Researcher: A loop phenylalanine marks this site on Fe2+ transport system protein A from Bifidobacterium.

The target sequence is: MDTTPPAGPGTATPTRGPRTLAGCRAGDTVIVDGIDLDERHRFRLMELGLRAGVVIRVVQRSGFGGRVVARGPERIALDGGTARAIRVRISDDTEETTR

The starting antibody Fv is: VH: EVQLVESGGGLVQPGGSLRLSCAASGFTFSNYYMNWVRQAPGKGLEWVGEIEVESEGYTTHYAESVKGRFTISRDDSKNSLYLQMNSLKTEDTAVYYCARGPDANLPHFERNADKMPWGQGTTVTVSS VL: DIVMTQTPLSLSVTPGQPASISCKSSQSLLDWDGSAFLNWVLQKPGQSPQRLIYEASNRDSGVPDRFSGSGSGTDFTLKISRVEAEDVGVYYCMQTLGDWTFGQGTKLEIK

Predicted complex (target, then binder):
């Protein structure tokens, strides 16, 4: 017996649950949802601009499951372990704009 | 002890096919990215391709020189990596090595320190 | 593809003397934490390749401390402080930022 009703708009469900950057393809545009690393590494990535809510574009794959991402004009190379620790979500309707 | 042993090399005519195997032991094979690298006689090293782990969908990547002709696969239950080579050309003549990439489950700061063993190689000769 | 350019392509060294090998990449190899996607690999005569240096400057276990790597971004150097007979072989720089590419190789011989 589940007594917890679904929350309002914008609440993630298990089917919309976290994806990681390691599952993204070149050309994907995603929103950073969180960083599952220890506090020091998480702060370092946040200083580089990878904070929750930031839009990034996957530019290319790097070796061993890594990704190169663009945040505006900046490019950031992320190894595969880091890419798996960066949770992302794809754009919902709130991100839909003219292409 | 970590071991990688390639097999399946031989003499084949242009246009032919050959399947190489790499048997792994001494480590948890399913955790590791795996690679094929080749070396033509008297030449340098050339990367052939990579296969990722199950959690990444076993995604494969290939050098442009082999795309569409070569297919990398793995069987984690048999600790084995494979290279299916089709439409072989004389320029595919080489010693083929399998090489272990990093453990996909290690944190990023430990990942590259993990050893990167290579097998002994198996020779493929493509000649008419 | 990221192009890796090694110099020299051949090197003949008197035992006990230093050796230096340069590797330049066509684009930056830096990771987000400042480490580099650059390895040095040695292939001794008749043997399989073996990695010596990872992340530009870190020696693998068992590699003698006379080997050192340095560099950042696009310019990398492997140095051997005192060459020994066992050091003969072909040295490759290798990047793993993208699909792997190798330098042309530097053949080290004893004079």
């Amino acid at each position: 017996m589940d007594t917890t009703p679904p929350a309002g708009p914008g609440t993630a469900t298990p089917t919309r649950g976290p994806r990681t950057l390691a599952g993204c393809r070149a050309g994907d545009t995603v929103i950073v949802d969180g960083i599952d690393l220890d506090e020091r590494h998480r702060f370092r990535l946040m200083e580089l601009g990878l904070r929750a809510g930031v839009v990034i574009r996957v530019v290319q794959r790097s070796g061993f499951g890594g990704r190169v991402v663009a945040r505006g004009p900046e490019r950031i190379a992320l190894d595969g372990g880091t890419a798996r620790a960066i949770r992302v979500r794809i754009s919902d309707d709130t991100e839909e704009t003219t292409r | 002890e970590v071991q990688l042993v390639e097999s399946g090399g031989g003499l084949v005519q242009p246009g032919g096919s050959l399947r190489l195997s790499c048997a792994a032991s001494g480590f948890t094979f399913s955790n590791y990215y795996m690679n094929w690298v080749r070396q033509a006689p008297g030449k340098g090293l050339e990367w052939v391709g990579e296969i990722e782990v199950e959690s990444e969908g076993y995604t494969t990547h290939y050098a442009e020189s082999v795309k569409g002709r070569f297919t990398i696969s793995r069987d984690d239950s048999k600790n084995s990596l494979y290279l299916q080579m089709n439409s072989l050309k004389t320029e595919d003549t080489a010693v083929y090595y399998c090489a272990r990439g990093p453990d996909a489950n290690l944190p990023h700061f430990e990942r590259n320190a993990d050893k990167m063993p290579w097998g002994q190689g198996t020779t493929v000769t493509v000649s008419s | 593809d990221i192009v890796m350019t090694q110099t020299p392509l051949s090197l003949s060294v008197t035992p006990g003397q230093p050796a230096s090998i340069s590797c330049k990449s066509s684009q930056s190899l830096l990771d987000w934490d400042g480490s580099a996607f650059l390895n040095w690999v040695l292939q001794k005569p008749g043997q399989s390749p073996q990695r010596l240096i990872y992340e530009a400057s870190n020696r693998d276990s068992g590699v003698p401390d006379r080997f050192s790597g340095s560099g950042s971004g696009t310019d990398f150097t492997l140095k051997i402080s005192r060459v020994e007979a066992e050091d003969v072989g072909v040295y490759y720089c290798m990047q793993t930022l993208g699909d792997w590419t190798f330098g042309q190789g530097t053949k080290l011989e004893i004079k």

Modeller: Every structure and outcome here is computed, and none is measured. Numbering is sequential along each chain. Antibody residues are labelled heavy or light; all others belong to the target.

Researcher: What does the first step, light W32T in CDR-L1, do?

Modeller: It is predicted to be severely damaging. Light Trp32 nestles among the target's His41, Arg44, Leu45, Leu48, Leu78 and Thr82. Threonine is probably too small for that partly hydrophobic pocket, and no reliable complex emerges.

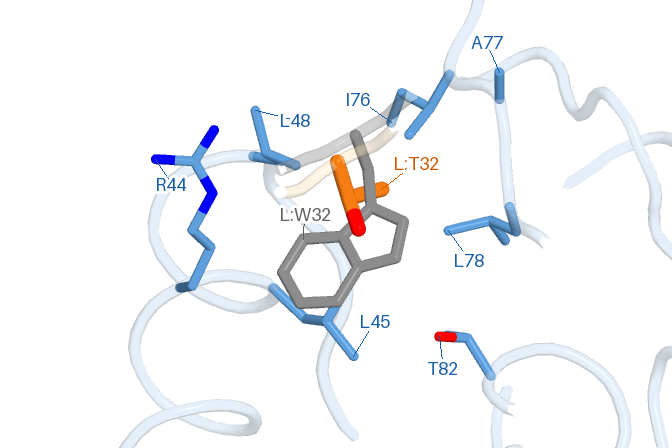
Light W32T near Leu45, Leu48 and Leu78, with the old side chain gray, the new one orange and target residues blue. In every panel, a dashed line is a polar contact in that particular model; the description keeps to bonds found in a majority of the models.

Researcher: And light W32Y/D33A?

Modeller: The pair comes out behind in the prediction. Tyrosine offers a smaller ring, and light Asp33 only grazed Arg44. The antibody's placement becomes uncertain, and neither mutation can be blamed alone.

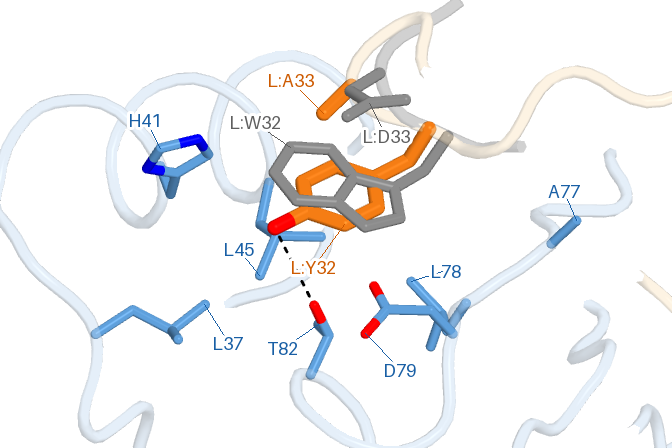
Light W32Y/D33A near His41, Leu45 and Asp79.

Researcher: What about light L97D in CDR-L3?

Modeller: That is computed to be unfavorable, with no dependable pose. Light Leu97 hydrogen-bonded to Gly63 backbone to backbone, which aspartate could also do, so that contact doesn't explain the result.

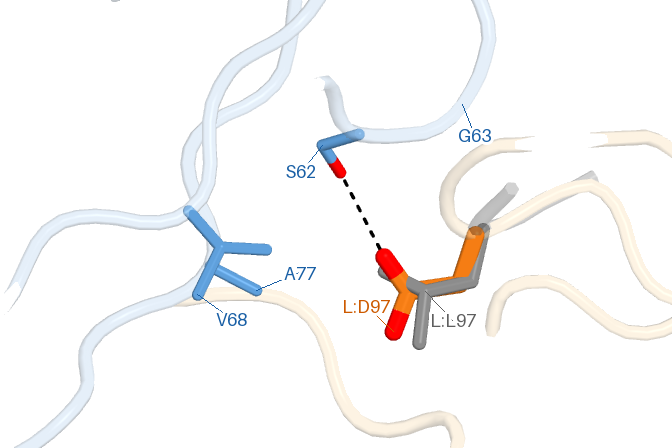
Light L97D beside Ser62 and Gly63.

Researcher: How does heavy R111Y in CDR-H3 fare?

Modeller: It is predicted to improve binding and is carried forward. The arginine sat near Arg84, another positive charge. Tyrosine presumably relieves that repulsion, while hydrogen-bonding to the backbone of Phe64, the loop phenylalanine, and resting against Phe64, Gly80 and Gly81.

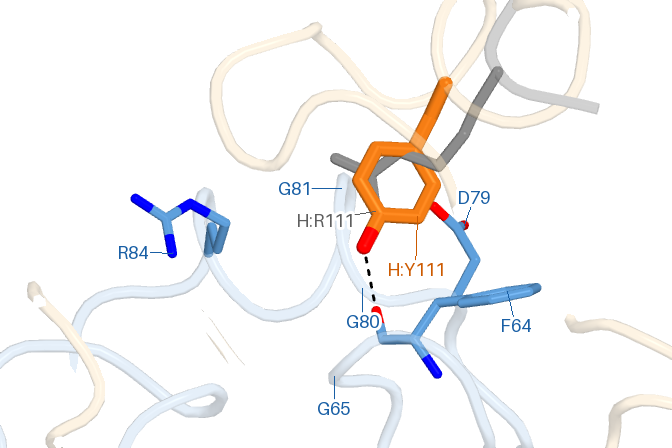
Heavy R111Y among Phe64, Gly80, Gly81 and Arg84.

Researcher: What happens on adding heavy A104V/M116F and light D31N?

Modeller: Together they come out far ahead in the prediction, giving the best design so far. Light Asn31 hydrogen-bonds to Asp79, where two negative charges previously met. In CDR-H3, heavy Val104 keeps a backbone hydrogen bond to Arg84 and adds packing, while heavy Phe116 touches Phe64 as methionine did. Their individual contributions can't be separated.

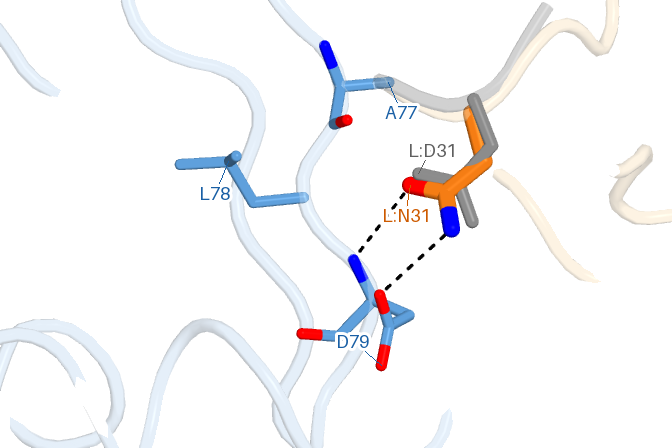
Light D31N beside Ala77, Leu78 and Asp79.

Researcher: And heavy Y33F/Y111N on that design?

Modeller: This step is predicted to impair binding. In CDR-H1, heavy Phe33 still meets Phe64 but leaves Gly65. Heavy Asn111 makes no lasting contact, giving up the hydrogen bond to Phe64, perhaps for lack of reach, and the antibody shifts.

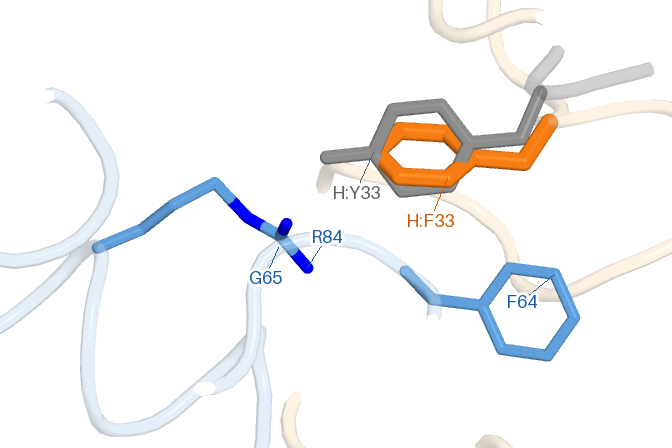
Heavy Y33F near Phe64, Gly65 and Arg84.

Researcher: What of heavy Y33T with light W32I?

Modeller: The combination is computed to be highly unfavorable. It removes one aromatic side chain from Phe64 and another from the Leu45 pocket. The smaller replacements probably cover too little surface, and no trustworthy pose remains.

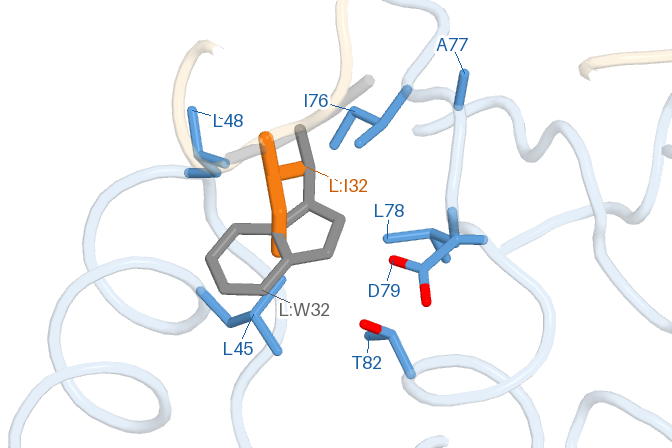
Light W32I, overlaid on the earlier design's pose, near Leu45, Leu48 and Leu78.

Researcher: How about light D33L?

Modeller: It falls far behind in the prediction. Leucine removes a negative charge near Asp79 and touches His41, but the backbone hydrogen bond to Arg44 goes. Light Asn31 also loses its hold on Asp79, which may outweigh any electrostatic relief.

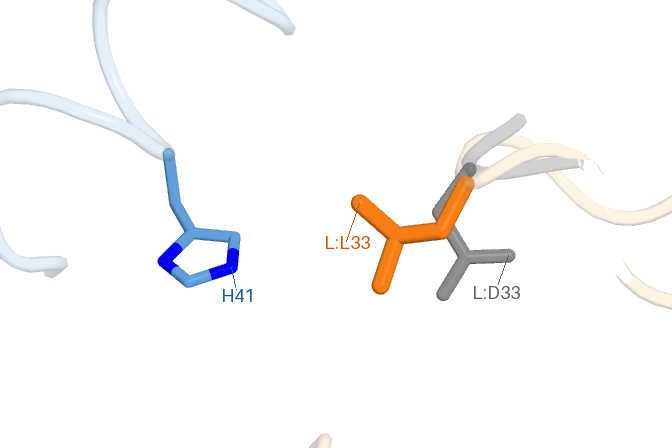
Light D33L beside His41, with the old binder overlaid on the new pose.

Researcher: What does heavy E56D in CDR-H2 do?

Modeller: It is predicted to be damaging. The salt bridge to Arg84 survives, yet heavy Tyr111 loses its Phe64 hydrogen bond and its packing against Gly80 and Gly81. The shorter acid may alter the geometry around that arginine.

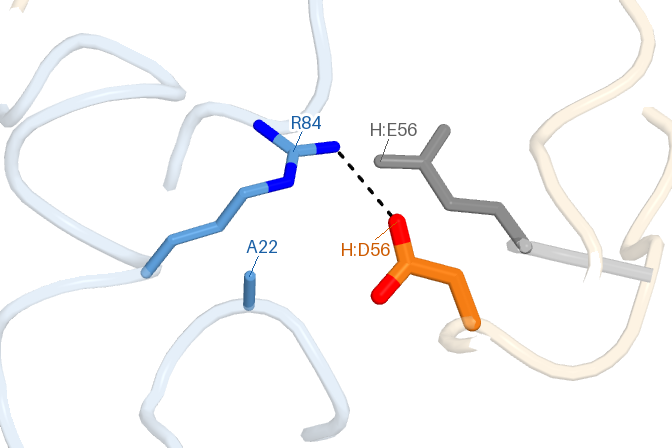
Heavy E56D with Ala22 and Arg84.

Researcher: And heavy Y33T/P102E?

Modeller: These mutations are predicted to impair binding greatly. Both positions still touch Phe64, but the antibody moves and heavy Tyr111 loses those same contacts. Replacing a rigid CDR-H3 proline with a charge may suit this nonpolar spot poorly, though its effect isn't isolated.

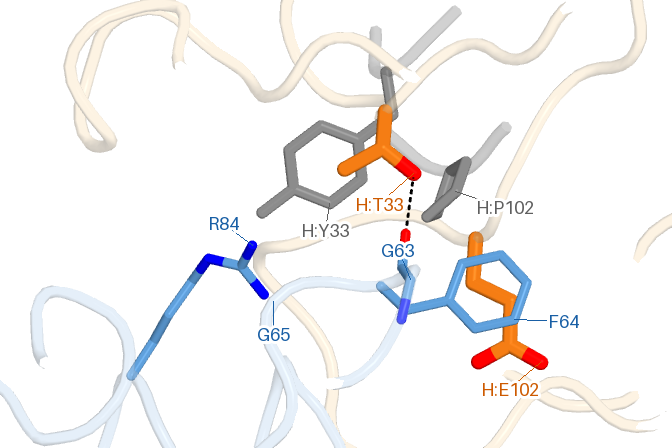
Heavy Y33T/P102E around Gly63, Phe64 and Gly65.

Researcher: What about heavy Y33W with light F37R/T96Q?

Modeller: That set is computed to be strongly unfavorable. Heavy Trp33 keeps contact with Phe64, but light Arg37 lacks the phenylalanine's packing against Ala77, and light Gln96 lacks the threonine's backbone hydrogen bond to Gly63. In the altered pose, heavy Phe116 leaves Phe64 and heavy Tyr111 loses its hydrogen bond.

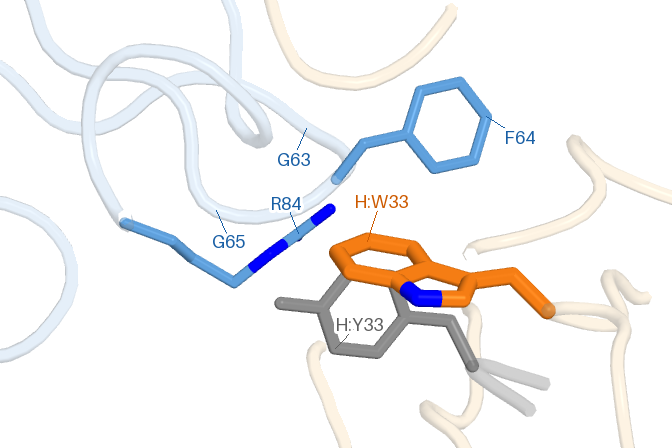
Heavy Y33W near Phe64 and Arg84.

Researcher: How does heavy H108Q/F116I compare?

Modeller: It is predicted to be advantageous and becomes the best design so far. Heavy Gln108 stays against Leu37, trading histidine's hydrogen bonds to Asp79 and Thr82 for contact with Gly81. Heavy Ile116 remains on Phe64. Light Gly98 and light Trp100 gain hydrogen bonds to the Gly63 backbone, so the benefit may be indirect.

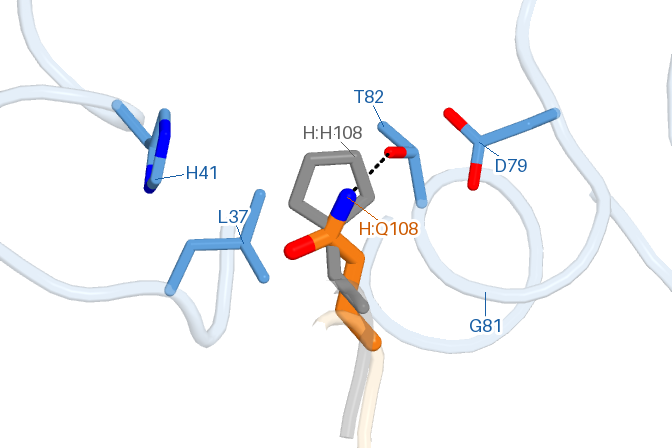
Heavy H108Q among Leu37, Asp79, Gly81 and Thr82.

Researcher: And light F37S from there?

Modeller: It is predicted to be very damaging. The CDR-L1 ring lay against Ala77 and Asp79, whereas serine makes no persistent contact. Light Asn31 also loses a hydrogen bond to Asp79, suggesting that the ring supports its neighbors.

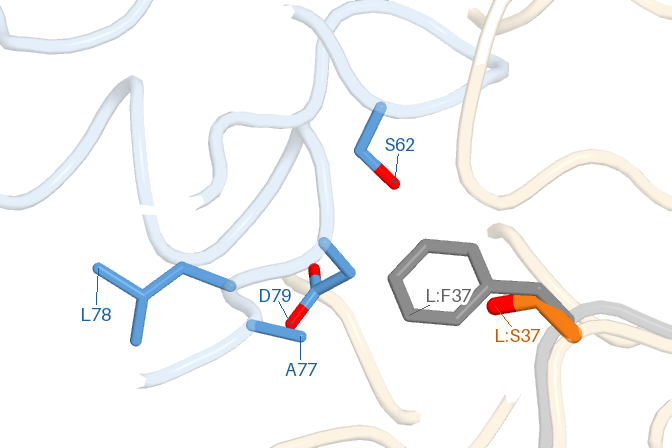
Light F37S near Ala77 and Asp79.

Researcher: What comes of heavy Y111F with light W32H?

Modeller: The pair lands far behind in the prediction. Without a hydroxyl, heavy Phe111 retains only its packing against Phe64. Light His32 preserves tryptophan's hydrogen bonds but no longer reaches His41 or Leu48. Either loss could matter.

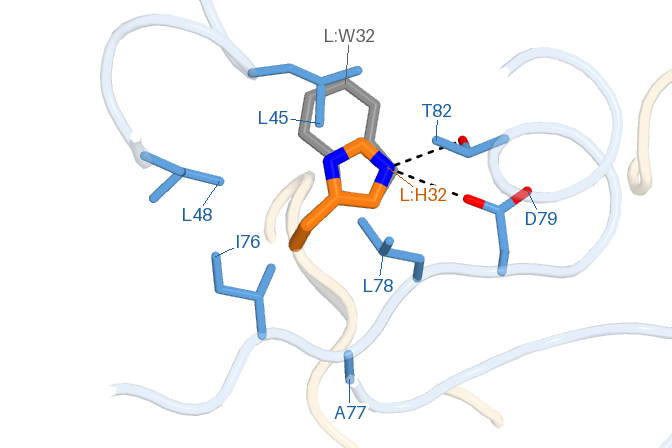
Light W32H among Leu45, Leu48, Asp79 and Thr82.

Researcher: And heavy V104P with light W32Y?

Modeller: This step is computed to be markedly unfavorable. Heavy Pro104 exchanges packing against Arg84 for a backbone hydrogen bond. Light Tyr32 misses His41, Leu48 and the hydrogen bonds to Asp79 and Thr82. The antibody repositions, and the salt bridge to Arg61 passes from heavy Glu50 to heavy Glu52.

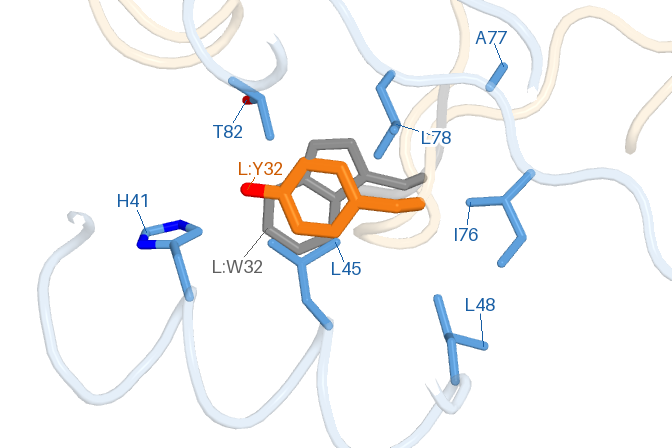
Light W32Y near His41, Leu45, Leu48 and Leu78.

Researcher: Which design is best overall?

Modeller: The one carrying heavy A104V/H108Q/R111Y/M116I and light D31N. It comes out far ahead of the start in the prediction, with a confidently modelled interface.

Its sequence is: VH: EVQLVESGGGLVQPGGSLRLSCAASGFTFSNYYMNWVRQAPGKGLEWVGEIEVESEGYTTHYAESVKGRFTISRDDSKNSLYLQMNSLKTEDTAVYYCARGPDVNLPQFEYNADKIPWGQGTTVTVSS VL: DIVMTQTPLSLSVTPGQPASISCKSSQSLLNWDGSAFLNWVLQKPGQSPQRLIYEASNRDSGVPDRFSGSGSGTDFTLKISRVEAEDVGVYYCMQTLGDWTFGQGTKLEIK

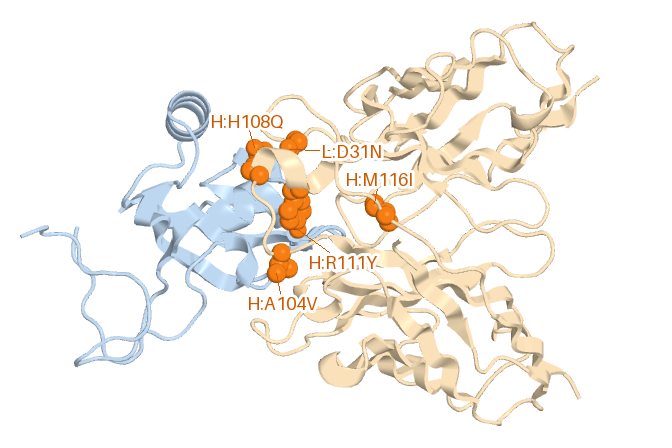
The final complex, with the target pale blue, the binder pale orange and side chains that differ from the start as orange spheres.

Researcher: What does this target want from a binder?

Modeller: The predictions favor tryptophan at light 32 for the pocket lined by Leu45, Leu48 and Leu78, phenylalanine at light 37 over Ala77, and tyrosine at heavy 111 spanning Phe64 to Gly81. Acidic side chains meet Arg61 and Arg84, with glutamate preferred to aspartate at heavy 56.

With support only from combined mutations, they also favor a neutral hydrogen-bond donor at light 31 facing Asp79, tyrosine at heavy 33, glutamine at heavy 108, and nonpolar side chains at heavy 102, 104 and 116.

They disfavor shrinking the light-chain aromatics at 32 and 37, placing a positive charge beside Arg84, or putting aspartate at light 97. Yet light Asp33 is preferred to leucine despite lying near Asp79, so removing a like charge has to be weighed against the hydrogen bonds around it.